# A nanobody against a Rhizobium quinol monooxygenase

The starting design is a 117-residue nanobody that sits across strand and loop residues of a putative quinol monooxygenase from an unclassified Rhizobium. All structures and binding effects here come from computation, not experiment.

Target sequence: MLMVTGTVRLMDGDATAFAADLDSLASAARGRPGNLFFSAEVHDGDVAGFCVVELWRDQPSLSGHLAARDTADFIKRWGEKMIADIRKYDVVNERMLIDRQD

Starting nanobody: QVQLQESGGGLVQPGGSLRLSCAASGSLINGNVMGWYRQAPGKQRELVAAIRRDGKRKYADSVKGRFTISRDNAKNTVYLQMNSLKPEDTAVYYCTAQDVEYFLQYWGQGTQVTVSS

Numbering runs sequentially along each chain, with no antibody scheme. The binder's V33, A50, R52 and K58 surround target M11, while its R52 and K56 form salt bridges with target D12. CDR3 lies along the target's strand, making backbone hydrogen bonds with A84 and I86, and binder F103 reaches the helix at target I75.

Each variant is built on the incumbent, the best design so far, and compared with it.

## CDR3 and the target's strand

True or false: with Q to M at position 98 and F to W at position 103, both in CDR3, the binder no longer binds as well as the incumbent. False; it is predicted to bind about as well. M98 gives up glutamine's hydrogen bond to target A84, and W103 keeps only target I75. The pose shifts, however, and binder N32 meets target E80 while Y37 meets target I83 and D85, which may compensate. The starting design stays.

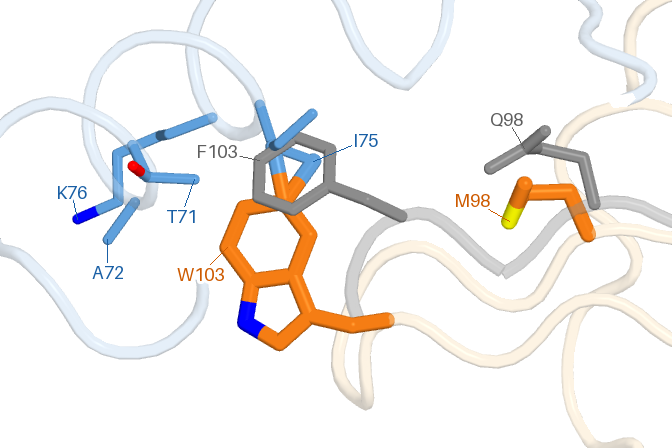
F103W and Q98M near target I75 and K76, with the old binder laid onto the new pose; old side chains are gray, new ones orange and target residues blue. In every panel, a dashed line is a polar contact in that particular model; the text goes by what most predictions agree on, which may be fewer bonds.

Do K to L at position 56 and R to Y at 57 in CDR2, with Q to E at 105 in CDR3, reduce affinity? Yes, predicted affinity falls sharply, and no reliable pose emerges. Leucine cannot keep K56's salt bridge to target D12, and glutamate puts a negative charge where Q105 lay against target D85. Either could matter, while R57 only grazed the target.

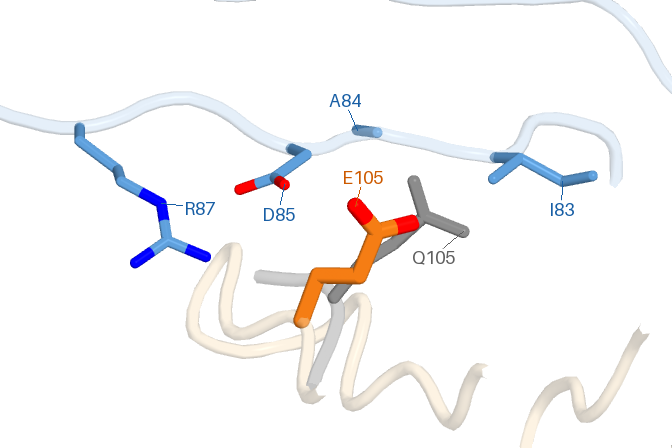
Q105E near target I83, A84, D85 and R87, with the variant laid onto the earlier pose.

How would you describe the impact of V to F at position 33 in CDR1, K to D at 56 and F to E at 103? Strongly negative, most likely, with no convincing model of the complex. Phenylalanine may crowd the spot valine fills between target M11 and I83. D56 would repel target D12, and E103 puts charge where a ring met target I75 and M82.

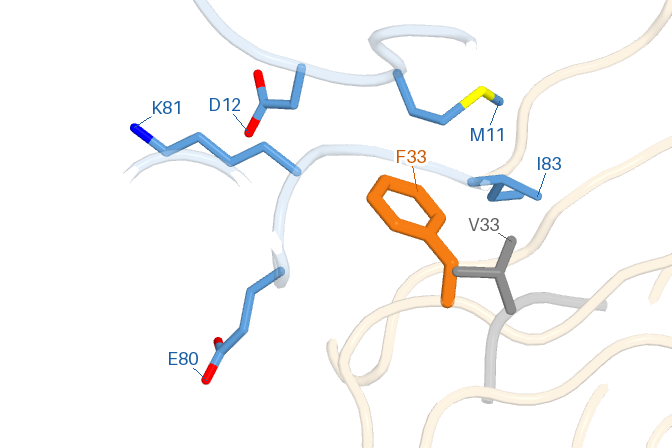
V33F beside target M11 and I83.

Do Q to R at position 98 and F to D at 103 cost us anything? Yes, much of the predicted binding is lost, and the placement becomes uncertain. Both residues lay against nonpolar target side chains, Q98 at I83 and A84, and F103 at I75 and M82. Burying charge there is plausibly expensive.

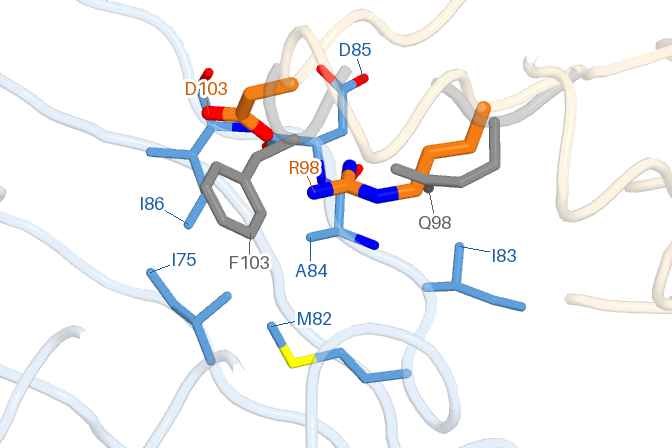
F103D and Q98R near target I75, M82, I83 and A84, with the variant laid onto the earlier pose.

## Around target M11, D12 and R87

True or false: with R to E at position 52 in CDR2 and V to A at 100 in CDR3, the binder falls behind the incumbent. True, it is predicted to bind far less well, without a dependable pose. R52 rested on target M11 and paired with D12, so reversing its charge is the likelier culprit. V100 only brushed target G79 and E80, though its mutation is not tested alone.

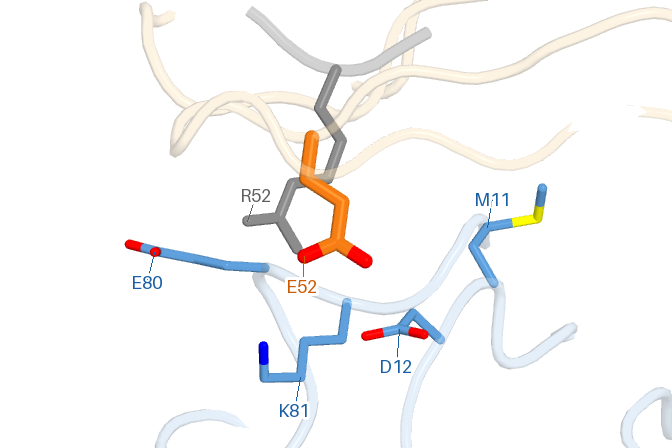
R52E near target M11 and D12.

Does M to V at position 34, in CDR1, reduce affinity? Yes, computed affinity drops steeply, and the binder has no trustworthy placement. M34 makes no lasting contact with the target, so contacts don't explain this. That position usually points into a nanobody's core, where a shorter, branched residue might disturb the loop's support.

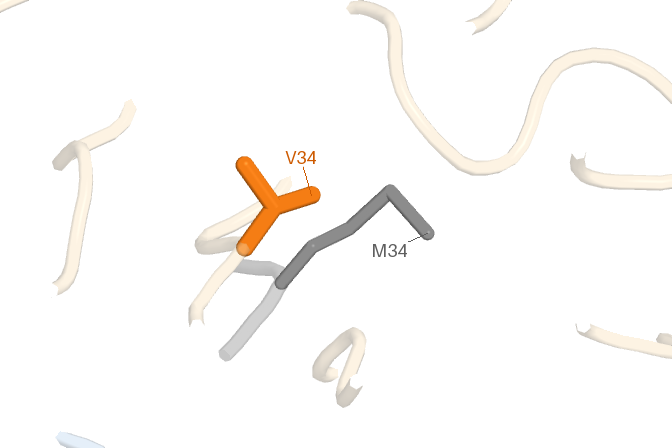
M34V, with no target residue close enough to be drawn.

What is the impact of R to H at position 52 and K to R at 58 in CDR2, plus L to P at 104 in CDR3? Very negative, the prediction says. H52 trades the target D12 salt bridge for a hydrogen bond to E80's backbone. R58 gains a salt bridge with target D46 but approaches the like-charged R9. Proline has no backbone NH to donate, and the backbone bonds from binder 103 and 104 to target I86 and A84 both vanish.

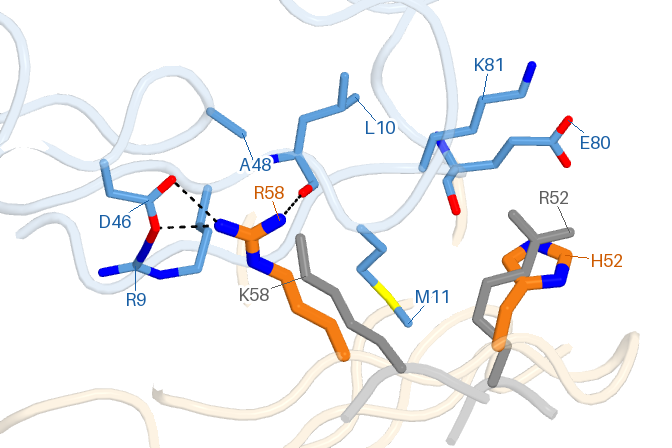
K58R and R52H near target R9, M11, D46 and E80.

Do L to Y at position 104 and Q to K at 105, neighbors in CDR3, cost any binding? Yes, predicted binding declines. Y104 hydrogen-bonds to target R87 but loses leucine's backbone bond with A84. K105 leaves target I83 and forms no salt bridge with D85, while binder W107 loses its hydrogen bond to that aspartate. The new bond apparently does not cover these losses.

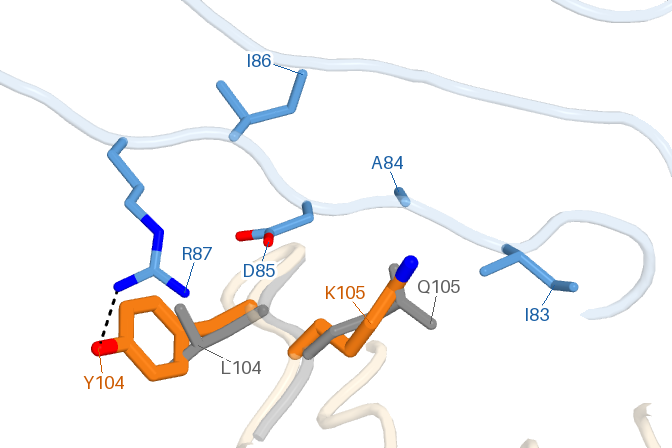
Q105K and L104Y along target A84, D85 and R87.

True or false: A to I at position 50 and R to Y at 52, both in CDR2, leave the binder weaker. True, and by a large predicted margin. I50 still touches target M11, but Y52 only skims M11 and D12, and binder V33 loses target M11 and I83. The bulkier pair of neighbors may prise this patch open, and a new salt bridge from binder R53 to target E80 does not rescue it.

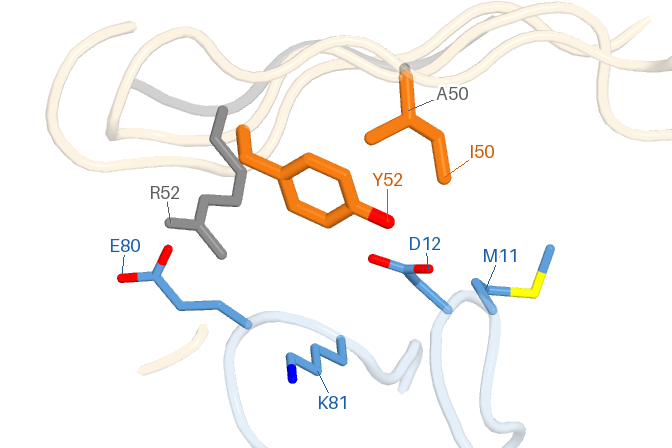
R52Y and A50I near target M11 and D12, with the old binder laid onto the new pose.

Does A to G at position 50, by itself, reduce affinity? Yes, modelled affinity decreases. Without alanine's methyl group, the residue hardly reaches target M11, and binder Q105 also loses its backbone hydrogen bond to target R87. That small nonpolar contact seems useful, although glycine's flexibility could contribute too.

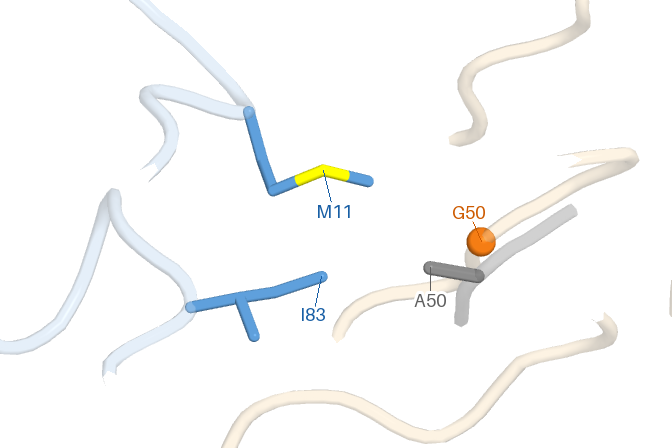
A50G beside target M11 and I83.

How would you describe the impact of I to G at position 51 and R to G at 52, in CDR2? Severely negative, most likely; the complex cannot be modelled with confidence. I51 was marginal to the interface, but removing R52's side chain removes its contacts with target M11 and D12. Consecutive glycines may also loosen the loop.

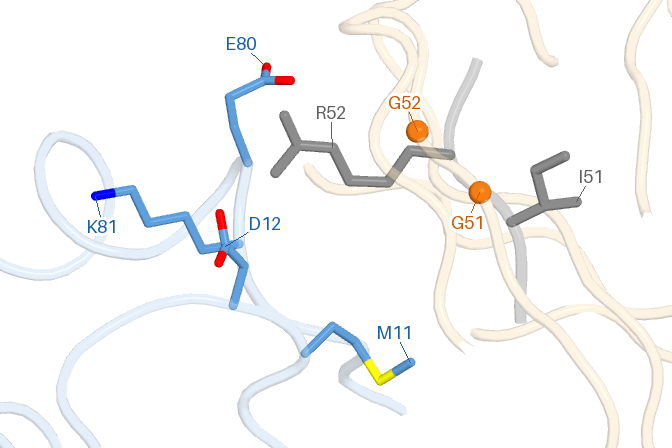
R52G and I51G near target M11 and D12.

## CDR3, CDR1 and the target's E80 loop

Does L to W at position 104, in CDR3, cost us anything? No, it gains predicted binding and becomes the incumbent. Curiously, W104 has no stable target contact, and the backbone bonds from binder 103 and 104 to the target strand disappear. Instead, binder N32 and V33 meet target E80, and Y37 meets target I83. The benefit seems indirect, perhaps because CDR3 settles differently.

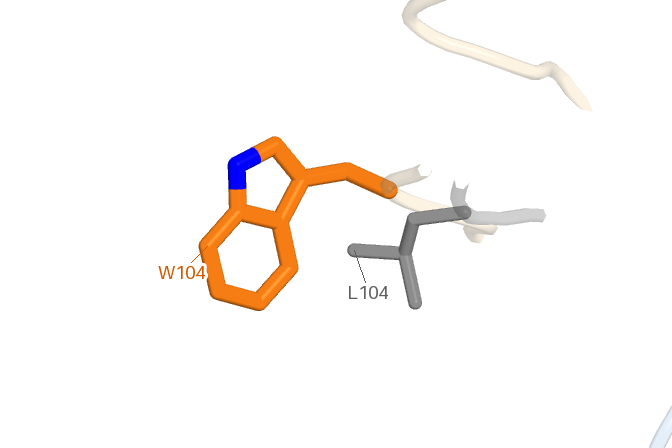
L104W, with the old binder laid onto the new pose and no target residue close enough to be drawn.

True or false: with Q to A at position 105, the binder no longer matches this new incumbent. True, it is expected to bind less well. Q105 now hydrogen-bonds to the backbone of target A84, which alanine's side chain cannot do. Binder V33 also slips off target E80, and W107 off target R87.

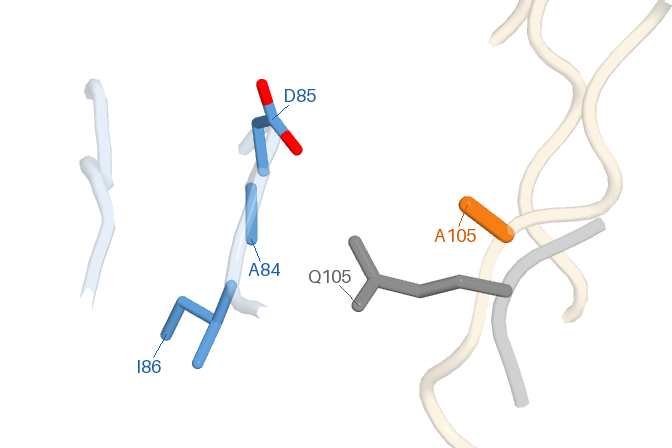
Q105A near target A84, D85 and I86.

Does Q to W at the same position, 105, reduce affinity? No, predicted affinity is about steady, and the incumbent stays. W105 only grazes target A84, so losing the hydrogen bond cannot by itself explain alanine's result. Changes elsewhere may balance out: binder N32 gains a hydrogen bond to target E80's backbone, and V100 moves from target E80 onto M82.

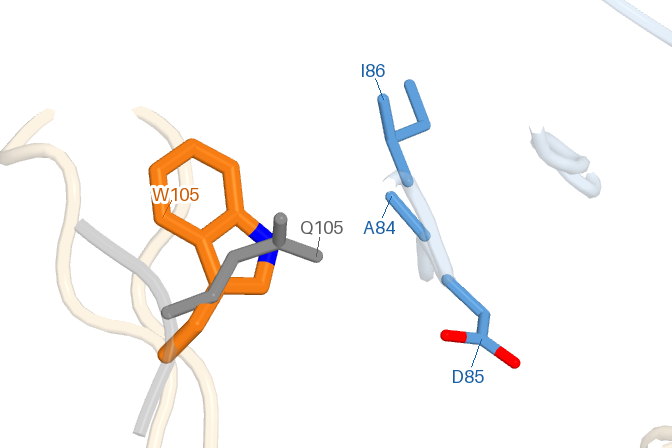
Q105W near target A84, D85 and I86.

What is the impact of V to I at position 100, in CDR3? Negative, most likely. Valine lies against target G79 and E80, whereas isoleucine keeps only E80. Binder V33 loses target E80, and K58 loses its hydrogen bond to target L10. The longer branched side chain may nudge the binder without finding any new surface.

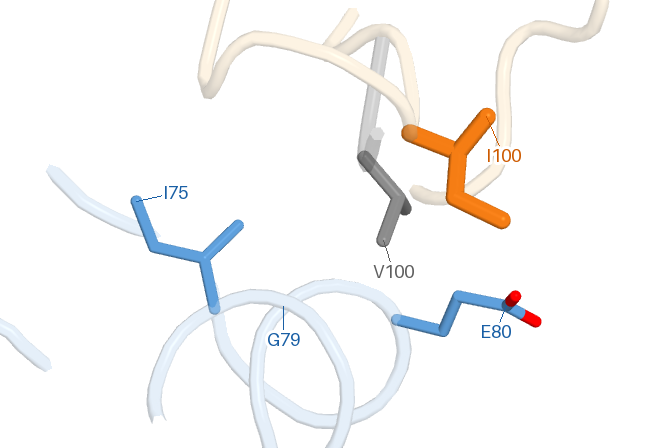
V100I near target I75, G79 and E80.

Do G to D at position 35 in CDR1 and I to V at 51 in CDR2 cost anything? Yes, some computed binding is lost. D35 forms a salt bridge with target R9, and binder F103 regains its backbone bond with target I86. But binder N32 and V33 leave target E80, and Y37 leaves target I83, undoing contacts that came with W104. Position 51 stays at the fringe of target M11.

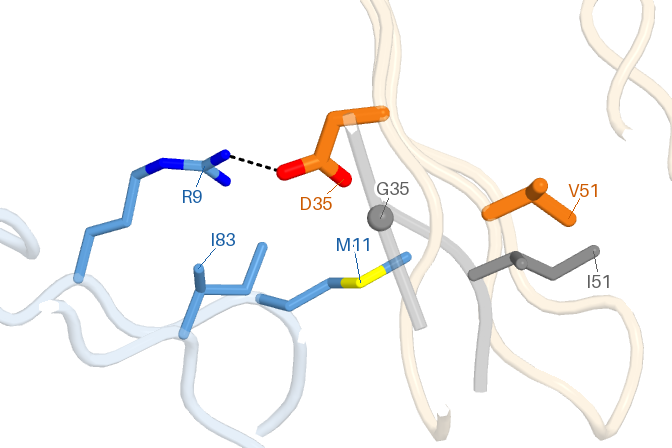
G35D and I51V near target R9, M11 and I83.

True or false: with V to W at position 100 and E to R at 101, both in CDR3, the binder falls behind the incumbent. False; it is predicted to bind better, and both mutations carry forward. W100 spreads over target G79, M82, A84 and I86, reaching nonpolar surface that neither valine nor isoleucine covered. R101 replaces an unengaged acid and forms a salt bridge with target E80. Both look helpful, but neither is tested separately.

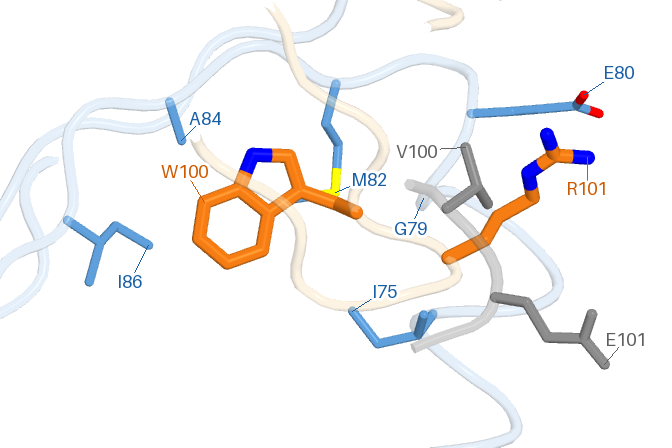
V100W and E101R near target G79, E80, M82, A84 and I86.

Do K to L at position 58 in CDR2, with D to N at 99 and Q to D at 105 in CDR3, reduce affinity? No, predicted affinity rises, and this variant takes over. L58 gives up lysine's hydrogen bond to target L10 but lies against R9 and M11, removing a positive charge near that arginine. N99 only brushes target G79 and E80, D105 drops glutamine's hydrogen bond to target I86, and R101 loses its salt bridge. L58 offers a plausible explanation, but the credit belongs to the group.

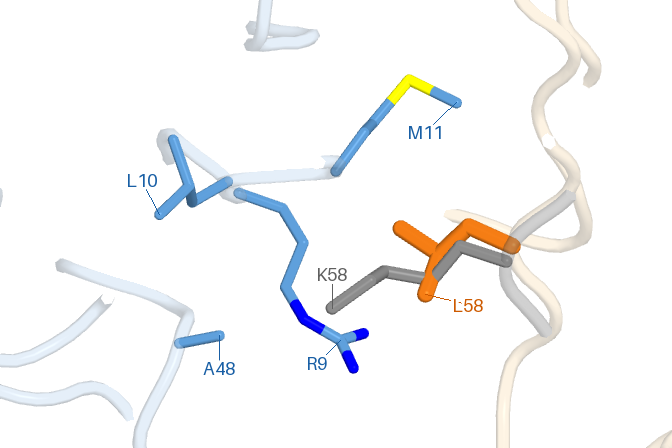
K58L beside target R9, L10 and M11.

## The whole interface

That last variant is the best overall, predicted to bind far better than the start and with a confidently modelled interface. It carries L58, N99, W100, R101, W104 and D105.

Final nanobody: QVQLQESGGGLVQPGGSLRLSCAASGSLINGNVMGWYRQAPGKQRELVAAIRRDGKRLYADSVKGRFTISRDNAKNTVYLQMNSLKPEDTAVYYCTAQNWRYFWDYWGQGTQVTVSS

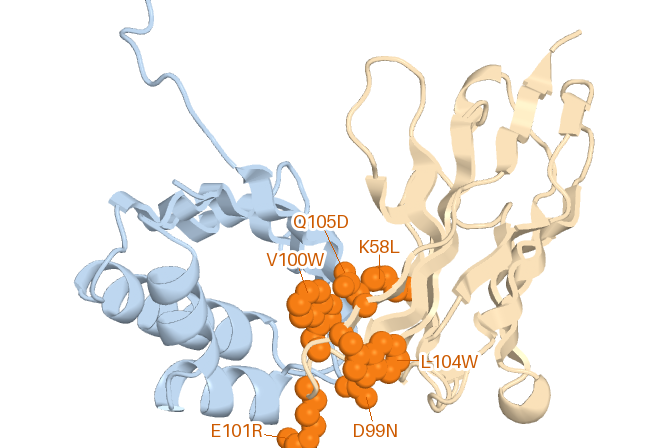
The final complex, with the target pale blue, the binder pale orange and side chains that differ from the start as orange spheres.

## What this target wants

Around target M11 and I83, the predictions favor a close nonpolar fit from binder V33, L47 and A50, with L58 against target R9 and M11. They also favor positive side chains at binder 52 and 56, facing target D12. Every variant replacing either fares far worse, although each includes other mutations.

On the other side, the predictions favor a large aromatic at binder 100 over target G79, M82 and A84, together with R101 at target K76 and E80, and an aromatic at 103 against target I75. Binder N32 and Q98 supply hydrogen bonds to the target's backbone, while framework Y37, R45 and W107 gather around target D85. Tryptophan at 104 and methionine at 34 are favored despite making no steady target contact.

The models argue against acids facing target D12, charge at binder 103, glycine at 50 and isoleucine at 100. They also give little reason to chase a new salt bridge if it costs the surrounding packing.